Interviewer: The target is a DUF6908 domain-containing protein from Alistipes, possibly just one domain of it: MKKASEILRGLLALQTTKVDRSDGTYMPVHIEIIEKTDKYDHISLAHYGQQNGDAMRDPEMIIALHKESQQFIPYYYRNDYMGMEQYSVRWTNEGILLNRRLQADHTTFANRWLRNIATQQHLL

The starting antibody Fv, numbered sequentially along its heavy (H:) and light (L:) chains, is: VH: EVQLQQSGVELVRAGSSVKMSCKASGYTFTRADINWVKQRPGQGLEWIGYNYPRKDLTTYNEKFKGKTTLTVDKSSNTAYMQLRSLTSEDSAVYFCARRYRPGGRGGMDYWGQGTTLTVSS VL: DIQMTQIPSSLSASLGDRVSISCRASQDISNQLNWYQQKPDGTIKLLIYFASSLESGVPSRFSGSGSGTDYSLTISNLEQEDIATYFCQQYLMYPKTFGGGTKLEIK

This is the structural model for those sequences.
């Protein structure tokens, strides 16, 4: 079973912002690098639904990939159906500030979500 | 320098519509949300909603969804708020504020100067 | 909607004093709380995010604390420039909601 970070890199390697390899069975995956720093790529990963013609994030995460170690740090979760928007990590000049419990929850969700995506989009 | 420049004072009649603007500079417009906040005289702050320009996504406070339309023009780095069916309850200062999304920035870190709206009967 | 109850609504203190402002949420907001300062001229700036983290450029005499439903902003060694209205705001759930504000005056 591939690690979530390897699945995310595999999605990025497809060099597209939309991955749809399920013949309409599953939601397309939207993926973009939204910022690059010396140490991290910050990646938006999303599924979109629809409600009354409005696009709904179901969900969106932002994930930081550490370039050197390949560790990934999910730190943003948004679900428009639940009305929820969470941040677990802030990058500052002095380093990283985090809410440990919430960041662990983000990591657990991202791991499960990326493994599901890999199955659904035939990435394994 | 990050700046949010809002359009000028509005004096309008009840029942009409108004559209105010918030021009952003000093950062990558598509990497941040533009939020709108209402402040009535002598009262607190109410969050109206935001646009996420990169995906053309809008989130409304349900209280304001029938009252407001939030849009962006990415070519001019400008956010707009339209208020319709104006009443005296809409007289307020309206702020735009950005939330920069990369790097875990959860707060509205830069605010416009506010646009004062006065609705006359 | 998550209600944010802010106490006191106004506060009068002397230069050099230490003051605290309370903010209570109607449910657990997991430290998803900001503090804002609105100066008398109407300008607003972010002071604190994640309940306790100082925004860049904010003096260290400002501090935030709390968890769950109960949060506070503390201003140590009050200065004249601290005359303002202070608002807490939760950002865990939509709609984002603010406390009613605390007007701080220096006597």
């Amino acid at each position: 079973m591939k690690k979530a970070s390897e699945i995310l890199r595999g999605l990025l390697a497809l060099q597209t912002t939309k991955v749809d390899r399920s013949d309409g069975t599953y939601m397309p995956v939207h993926i973009e690098i939204i910022e690059k720093t010396d140490k991290y790529d910050h990646i938006s990963l999303a599924h979109y639904g629809q409600q009354n013609g409005d696009a709904m994030r179901d969900p969106e995460m932002i994930i930081a990939l550490h370039k050197e170690s390949q560790q990934f740090i999910p730190y943003y979760y948004r679900n428009d159906y639940m009305g929820m928007e969470q941040y677990s990590v802030r990058w500052t000049n002095e380093g990283i500030l985090l809410n440990r419990r919430l960041q662990a929850d983000h990591t657990t969700f991202a791991n499960r979500w990326l493994r599901n995506i890999a199955t659904q989009q035939h990435l394994l | 320098e990050v700046q949010l420049q809002q359009s000028g004072v509005e004096l309008v009649r009840a029942g009409s519509s108004v559209k105010m603007s918030c021009k952003a500079s000093g950062y990558t417009f598509t990497r941040a949300d533009i939020n709108w906040v209402k402040q009535r005289p002598g009262q607190g702050l109410e969050w109206i909603g935001y646009n996420y320009p990169r995906k053309d996504l809008t989130t409304y406070n349900e209280k304001f969804k029938g009252k407001t339309t939030l849009t962006v023009d990415k070519s001019s780095n400008t956010a707009y708020m339209q208020l319709r069916s104006l009443t005296s309850e809409d007289s307020a200062v309206y702020f735009c504020a950005r939330r920069y999304r990369p790097g875990g920035r959860g707060g509205m870190d830069y605010w416009g100067q506010g646009t004062t709206l006065t609705v006359s009967s | 909607d998550i209600q944010m109850t802010q106490i006191p609504s106004s506060l009068s203190a002397s230069l050099g004093d230490r003051v605290s402002i309370s903010c209570r949420a109607s449910q657990d907001i997991s430290n998803q709380l900001n503090w804002y300062q609105q100066k008398p001229d109407g300008t607003i700036k972010l002071l604190i995010y994640f309940a306790s983290s100082l925004e860049s450029g904010v003096p260290s005499r400002f501090s935030g604390s709390g968890s769950g439903t109960d949060y506070s902003l503390t201003i140590s060694n009050l200065e004249q420039e601290d005359i303002a209205t202070y608002f807490c705001q939760q950002y865990l759930m939509y709609p984002k909601t603010f406390g009613g504000g605390t007007k701080l005056e220096i006597k």

Designer: All structures and binding effects here are model predictions, and experiments might show otherwise.

Interviewer: How does H:p.Leu57Phe/H:p.Arg101Gly affect binding strength?

Designer: Predicted strength drops sharply. H:Leu57 in CDR-H2 rests against target Ala55 and Arg57, while H:Arg101 in CDR-H3 pairs with target Glu60 and hydrogen-bonds to Tyr76. Glycine can make neither side-chain bond, but the variant has no reliable placement, so the cause is uncertain.

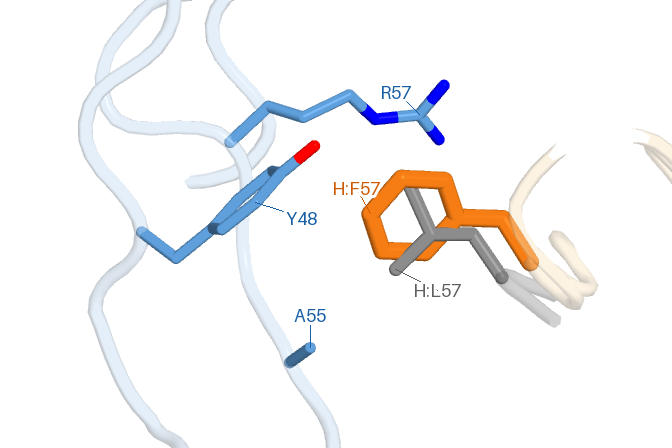
H:p.Leu57Phe near target Tyr48, Ala55 and Arg57, with the old side chain gray, the new one orange and target residues blue. Dashes in these pictures mark polar contacts in a single prediction; only those that persist from model to model count as bonds in the text.

Interviewer: What is the effect of H:p.Asp33Asn/H:p.Arg101Tyr?

Designer: Negative, as predicted. Neutralizing H:Asp33 in CDR-H1 should ease repulsion from target Glu85, but tyrosine cannot replace H:Arg101's salt bridge. The new contacts are unclear, though both variants lacking that arginine suffer, suggesting it matters.

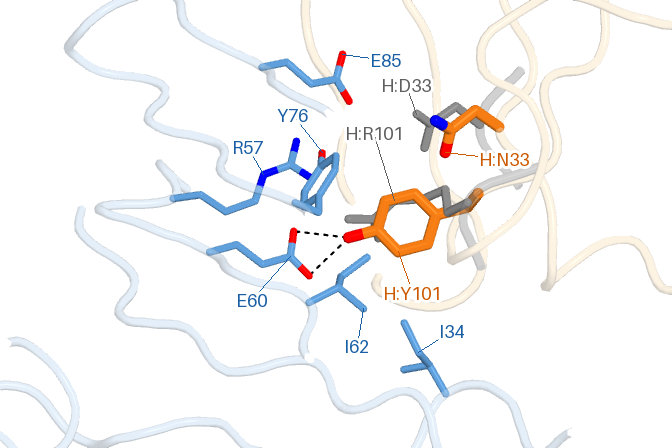
H:p.Asp33Asn/H:p.Arg101Tyr with target Glu60, Tyr76 and Glu85.

Interviewer: Is H:p.Lys55Tyr/L:p.Gln32Arg stronger or weaker than the parent sequence?

Designer: Much weaker, the model predicts. It removes H:Lys55's salt bridge to target Glu32 and replaces L:Gln32, which bonds to target Tyr87's backbone. Without a trustworthy complex, either could be responsible.

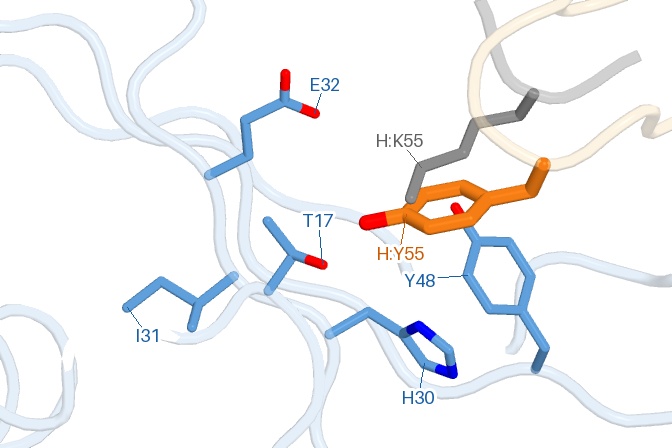
H:p.Lys55Tyr near target Glu32 and Tyr48.

Interviewer: True or false: H:p.Asp33Ile/L:p.Tyr49Phe boosts affinity.

Designer: False; computed affinity falls steeply. Framework residue L:Tyr49, lying against target Arg90, loses only a hydroxyl, and position H:33 again sheds its charge. The binding geometry is uncertain, so contacts offer no explanation.

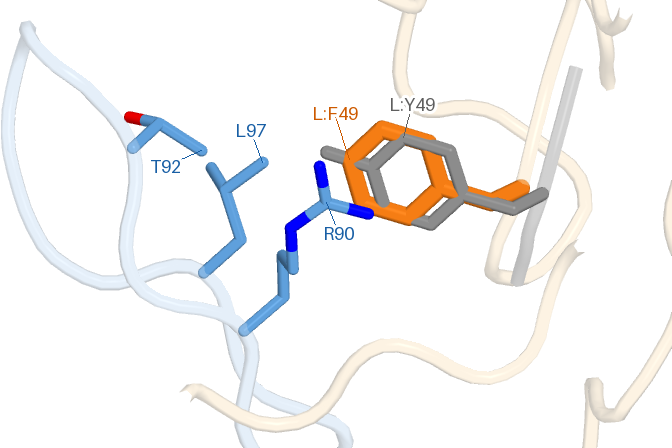
L:p.Tyr49Phe near target Arg90, Thr92 and Leu97.

Interviewer: What impact does L:p.Leu92Lys have?

Designer: Predicted binding strength rises greatly, making this the parent sequence. This CDR-L3 position keeps its backbone bond to target Glu85 but stops touching Gln86. Elsewhere, H:Arg101 gains packing with target Ile62, while two hydrogen bonds disappear. Positive charge may suit the acidic neighborhood, but lysine forms no salt bridge, and the contacts hardly explain such a gain.

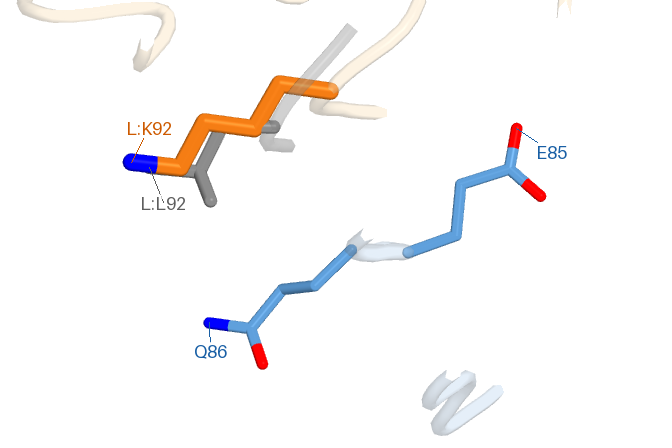
L:p.Leu92Lys beside target Glu85 and Gln86.

Interviewer: And the effect of L:p.Tyr91His?

Designer: Negative in the model. Histidine still meets target Tyr87 and adds a hydrogen bond to Glu85, but H:Arg101 loses touch with target Ile62 and Tyr76. The larger ring may help seat the neighboring heavy-chain loop.

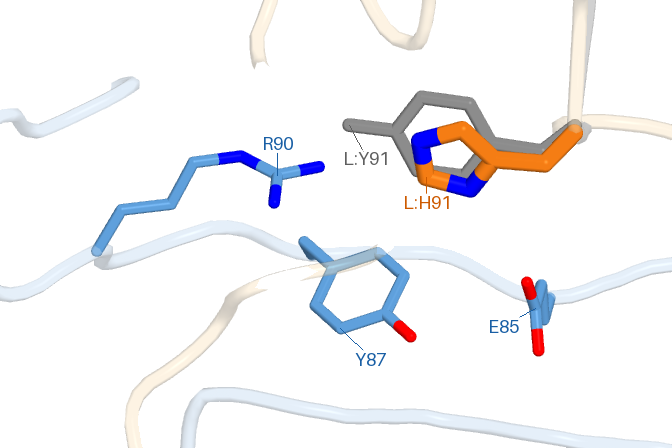
L:p.Tyr91His with target Glu85, Tyr87 and Arg90.

Interviewer: Is H:p.Leu57Met/L:p.Ser30Asn stronger or weaker?

Designer: Stronger by prediction, and both substitutions carry forward. Flexible methionine covers target Tyr48, Ala55 and Arg57, as leucine does. In CDR-L1, asparagine reaches target Asn99 with a hydrogen bond where serine has no stable partner. Either could supply the gain.

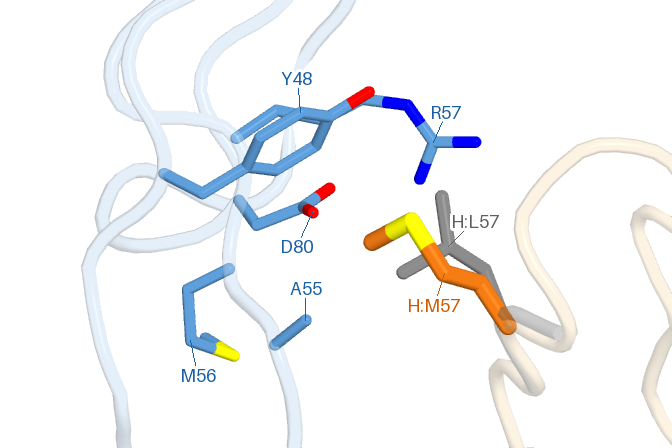
H:p.Leu57Met against target Tyr48, Ala55 and Arg57.

Interviewer: True or false: H:p.Arg105Ile raises affinity.

Designer: False; expected affinity plunges. Isoleucine leans on target Arg90, but this CDR-H3 position loses its backbone bond to target Tyr87, and H:Arg101 leaves target Ile62. The branched side chain may reshape the loop.

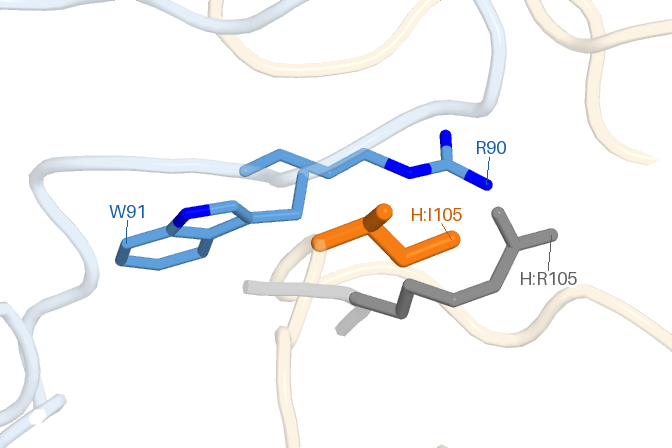
H:p.Arg105Ile near target Arg90 and Trp91.

Interviewer: What does H:p.Met57Phe/L:p.Met93Phe do to binding strength?

Designer: It is essentially unaffected in the prediction, so the parent sequence stays. H:Phe57 covers the same three residues as methionine, and L:Phe93 keeps target Met84 while losing Gly83. Both sites seem to accept a ring, which points toward the glycine in the first variant's failure.

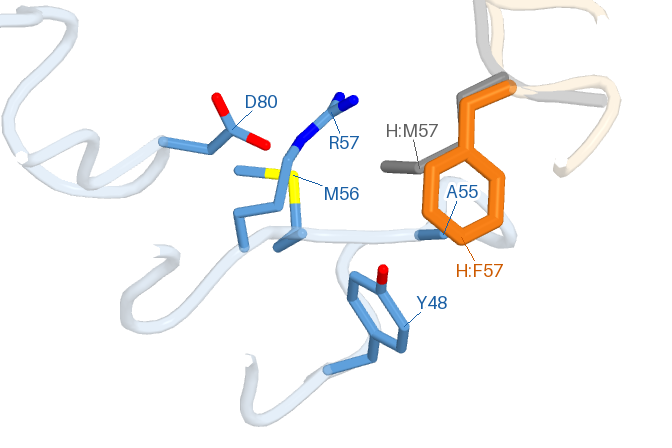
H:p.Met57Phe against target Tyr48, Ala55 and Arg57.

Interviewer: L:p.Tyr94His?

Designer: Negative, computationally. Histidine retains tyrosine's hydrogen bonds to target Gly83 and Glu85, but loses the bond to Arg78 and the packing on Arg78 and Glu85. Engaging that arginine appears important.

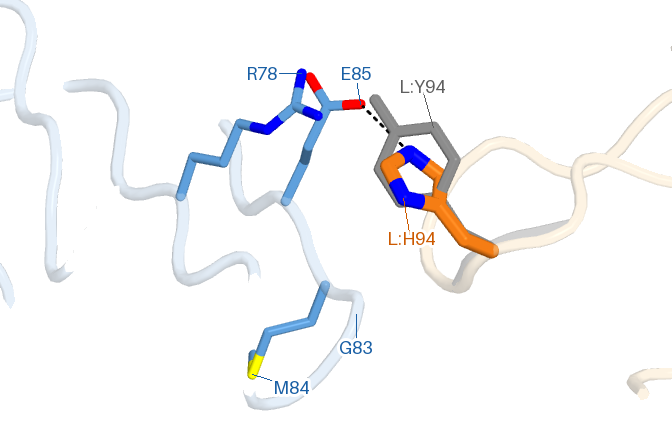
L:p.Tyr94His with target Arg78, Gly83 and Glu85.

Interviewer: Is H:p.Pro102Asn stronger or weaker than the parent sequence?

Designer: Far weaker, as modelled. Proline nestles against target Ile34, Glu35 and His42. Asparagine hydrogen-bonds to Glu35 but abandons the other two, and H:Tyr100 loses its own bond to that glutamate. A polar group seems a poor trade for nonpolar packing here.

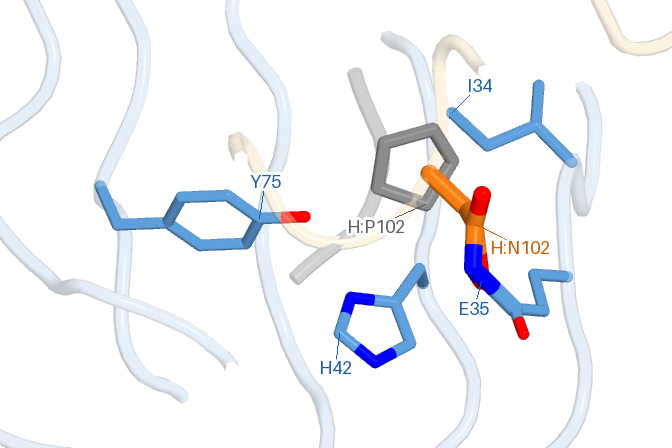
H:p.Pro102Asn with target Ile34, Glu35 and His42.

Interviewer: True or false: L:p.Ser53Tyr/L:p.Tyr94Arg improves affinity.

Designer: False; predicted affinity goes down heavily. L:Tyr53 in CDR-L2 trades serine's hydrogen bond to target Arg90 for packing on Thr92 and Leu97. L:Arg94 pairs with target Asp80, but gives up tyrosine's bonds and puts positive charge beside target Arg78. That repulsion plausibly contributes, though neither substitution is isolated.

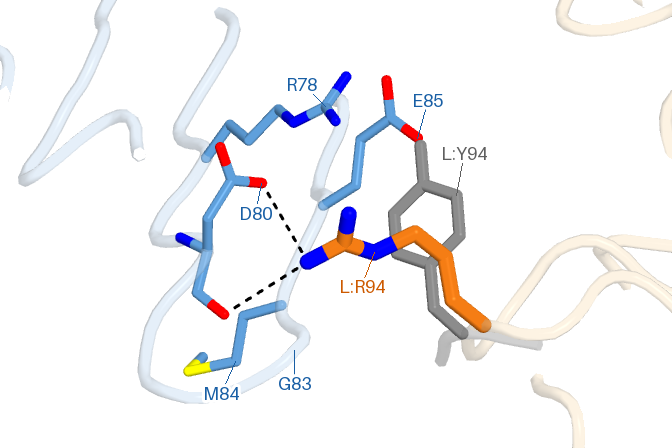
L:p.Tyr94Arg with target Arg78, Asp80 and Glu85.

Interviewer: What is the impact of H:p.Pro102Val/L:p.Tyr94Asp?

Designer: Computed binding strength increases, and this becomes the parent sequence. Valine preserves proline's three packing partners. Aspartate keeps the backbone bond to target Gly83 and forms a salt bridge with Arg78, although it sits near target Glu85 and H:Tyr50 and H:Thr59 lose their Arg78 bonds. Both look chemically suitable, but the credit cannot be divided.

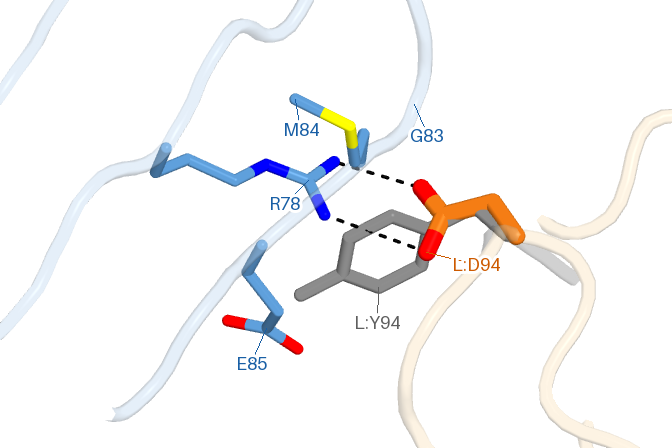
L:p.Tyr94Asp with target Arg78, Gly83 and Glu85.

Interviewer: What is the effect of L:p.Met93Val?

Designer: Neutral in the model, and it is not kept. The shorter valine loses target Met84 and only grazes Gly83, so that packing seems to contribute little.

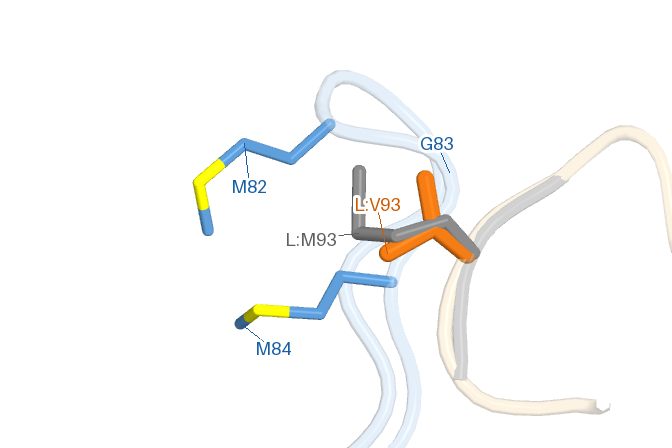
L:p.Met93Val near target Gly83 and Met84.

Interviewer: Is H:p.Arg31Ser stronger or weaker?

Designer: Neither; it is predicted to be about on par, and the arginine stays. Serine gives up the packing and salt bridge with target Glu35. Perhaps water competes well for that charge pair, leaving little net benefit.

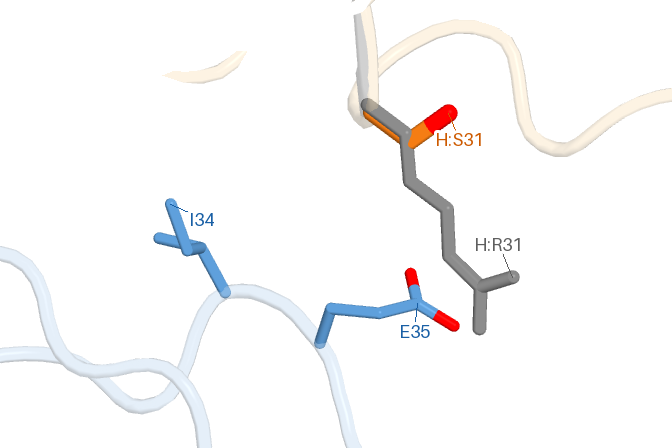
H:p.Arg31Ser near target Ile34 and Glu35.

Interviewer: True or false: H:p.Arg31Ser/L:p.Lys92Leu boosts affinity.

Designer: False; modelled affinity stays level, so the parent sequence stands. Serine just brushes target Glu35, while leucine keeps the backbone bond to target Glu85 and adds packing on Met84. Since the serine alone is neutral, lysine's earlier advantage apparently depends on the surrounding sequence.

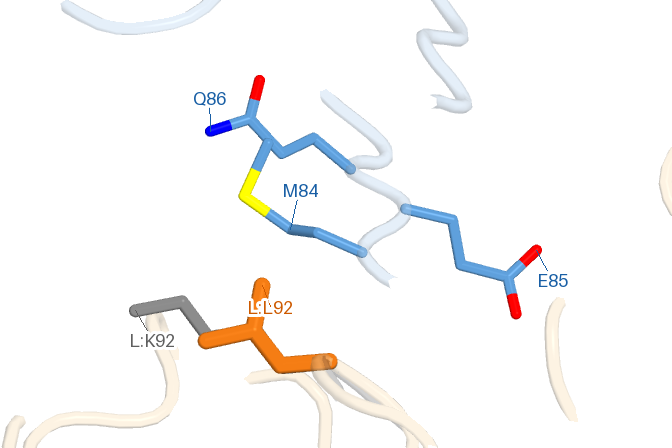
L:p.Lys92Leu with target Met84, Glu85 and Gln86.

Interviewer: How does H:p.Met57Gln/H:p.Val102Ser affect binding strength?

Designer: Predicted strength decreases. Glutamine loses target Tyr48 and only skims Ala55, Arg57 and Asp80. Serine keeps valine's partners and bonds to target Glu35, but H:Tyr100 loses its bond there, as with asparagine. Either polar replacement could be responsible.

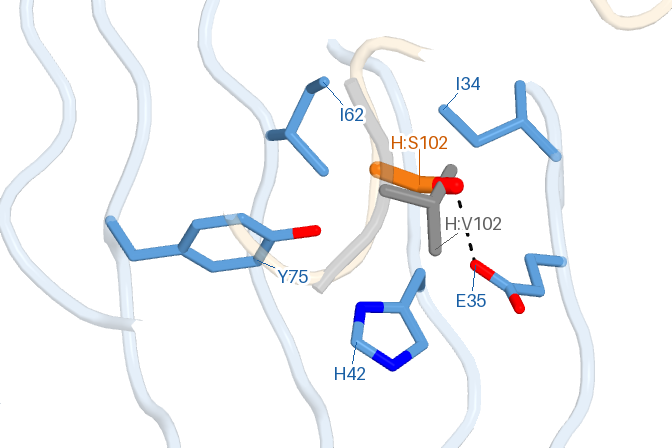
H:p.Val102Ser with target Ile34, Glu35 and His42.

Interviewer: Which design comes out best overall?

Designer: The one carrying H:p.Leu57Met/H:p.Pro102Val/L:p.Ser30Asn/L:p.Leu92Lys/L:p.Tyr94Asp. It has a confidently modelled interface and is predicted to bind far better than the start: VH: EVQLQQSGVELVRAGSSVKMSCKASGYTFTRADINWVKQRPGQGLEWIGYNYPRKDMTTYNEKFKGKTTLTVDKSSNTAYMQLRSLTSEDSAVYFCARRYRVGGRGGMDYWGQGTTLTVSS VL: DIQMTQIPSSLSASLGDRVSISCRASQDINNQLNWYQQKPDGTIKLLIYFASSLESGVPSRFSGSGSGTDYSLTISNLEQEDIATYFCQQYKMDPKTFGGGTKLEIK

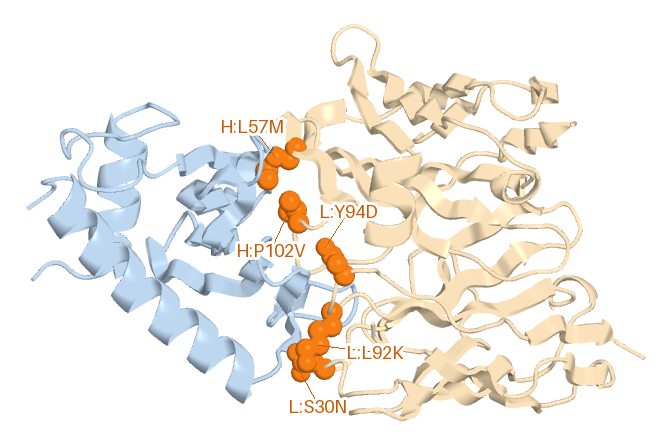
The final complex, with the target pale blue, the binder pale orange and side chains that differ from the start as orange spheres.

Interviewer: What does this target want from a binder?

Designer: The predictions favor nonpolar packing at two sites: methionine, or probably phenylalanine, at H:57 over target Tyr48, Ala55 and Arg57, and valine or proline at H:102 against target Ile34, Glu35 and His42.

They favor complementary charges too: H:Arg54 and H:Lys55 at target Glu32, H:Arg101 at target Glu60, and H:Arg99 and L:Lys96 at target Glu85, though none is tested alone. Position L:94 does best engaging target Arg78, through aspartate or tyrosine. L:Tyr91 and H:Arg105 are worth keeping, as are the backbone bonds from L:92 and L:94 to target Glu85 and Gly83. Positions H:31 and L:93 look tolerant.

They disfavor polar residues at the two packing sites, positive charge beside target Arg78, and new hydrogen bonds that come at the cost of established packing.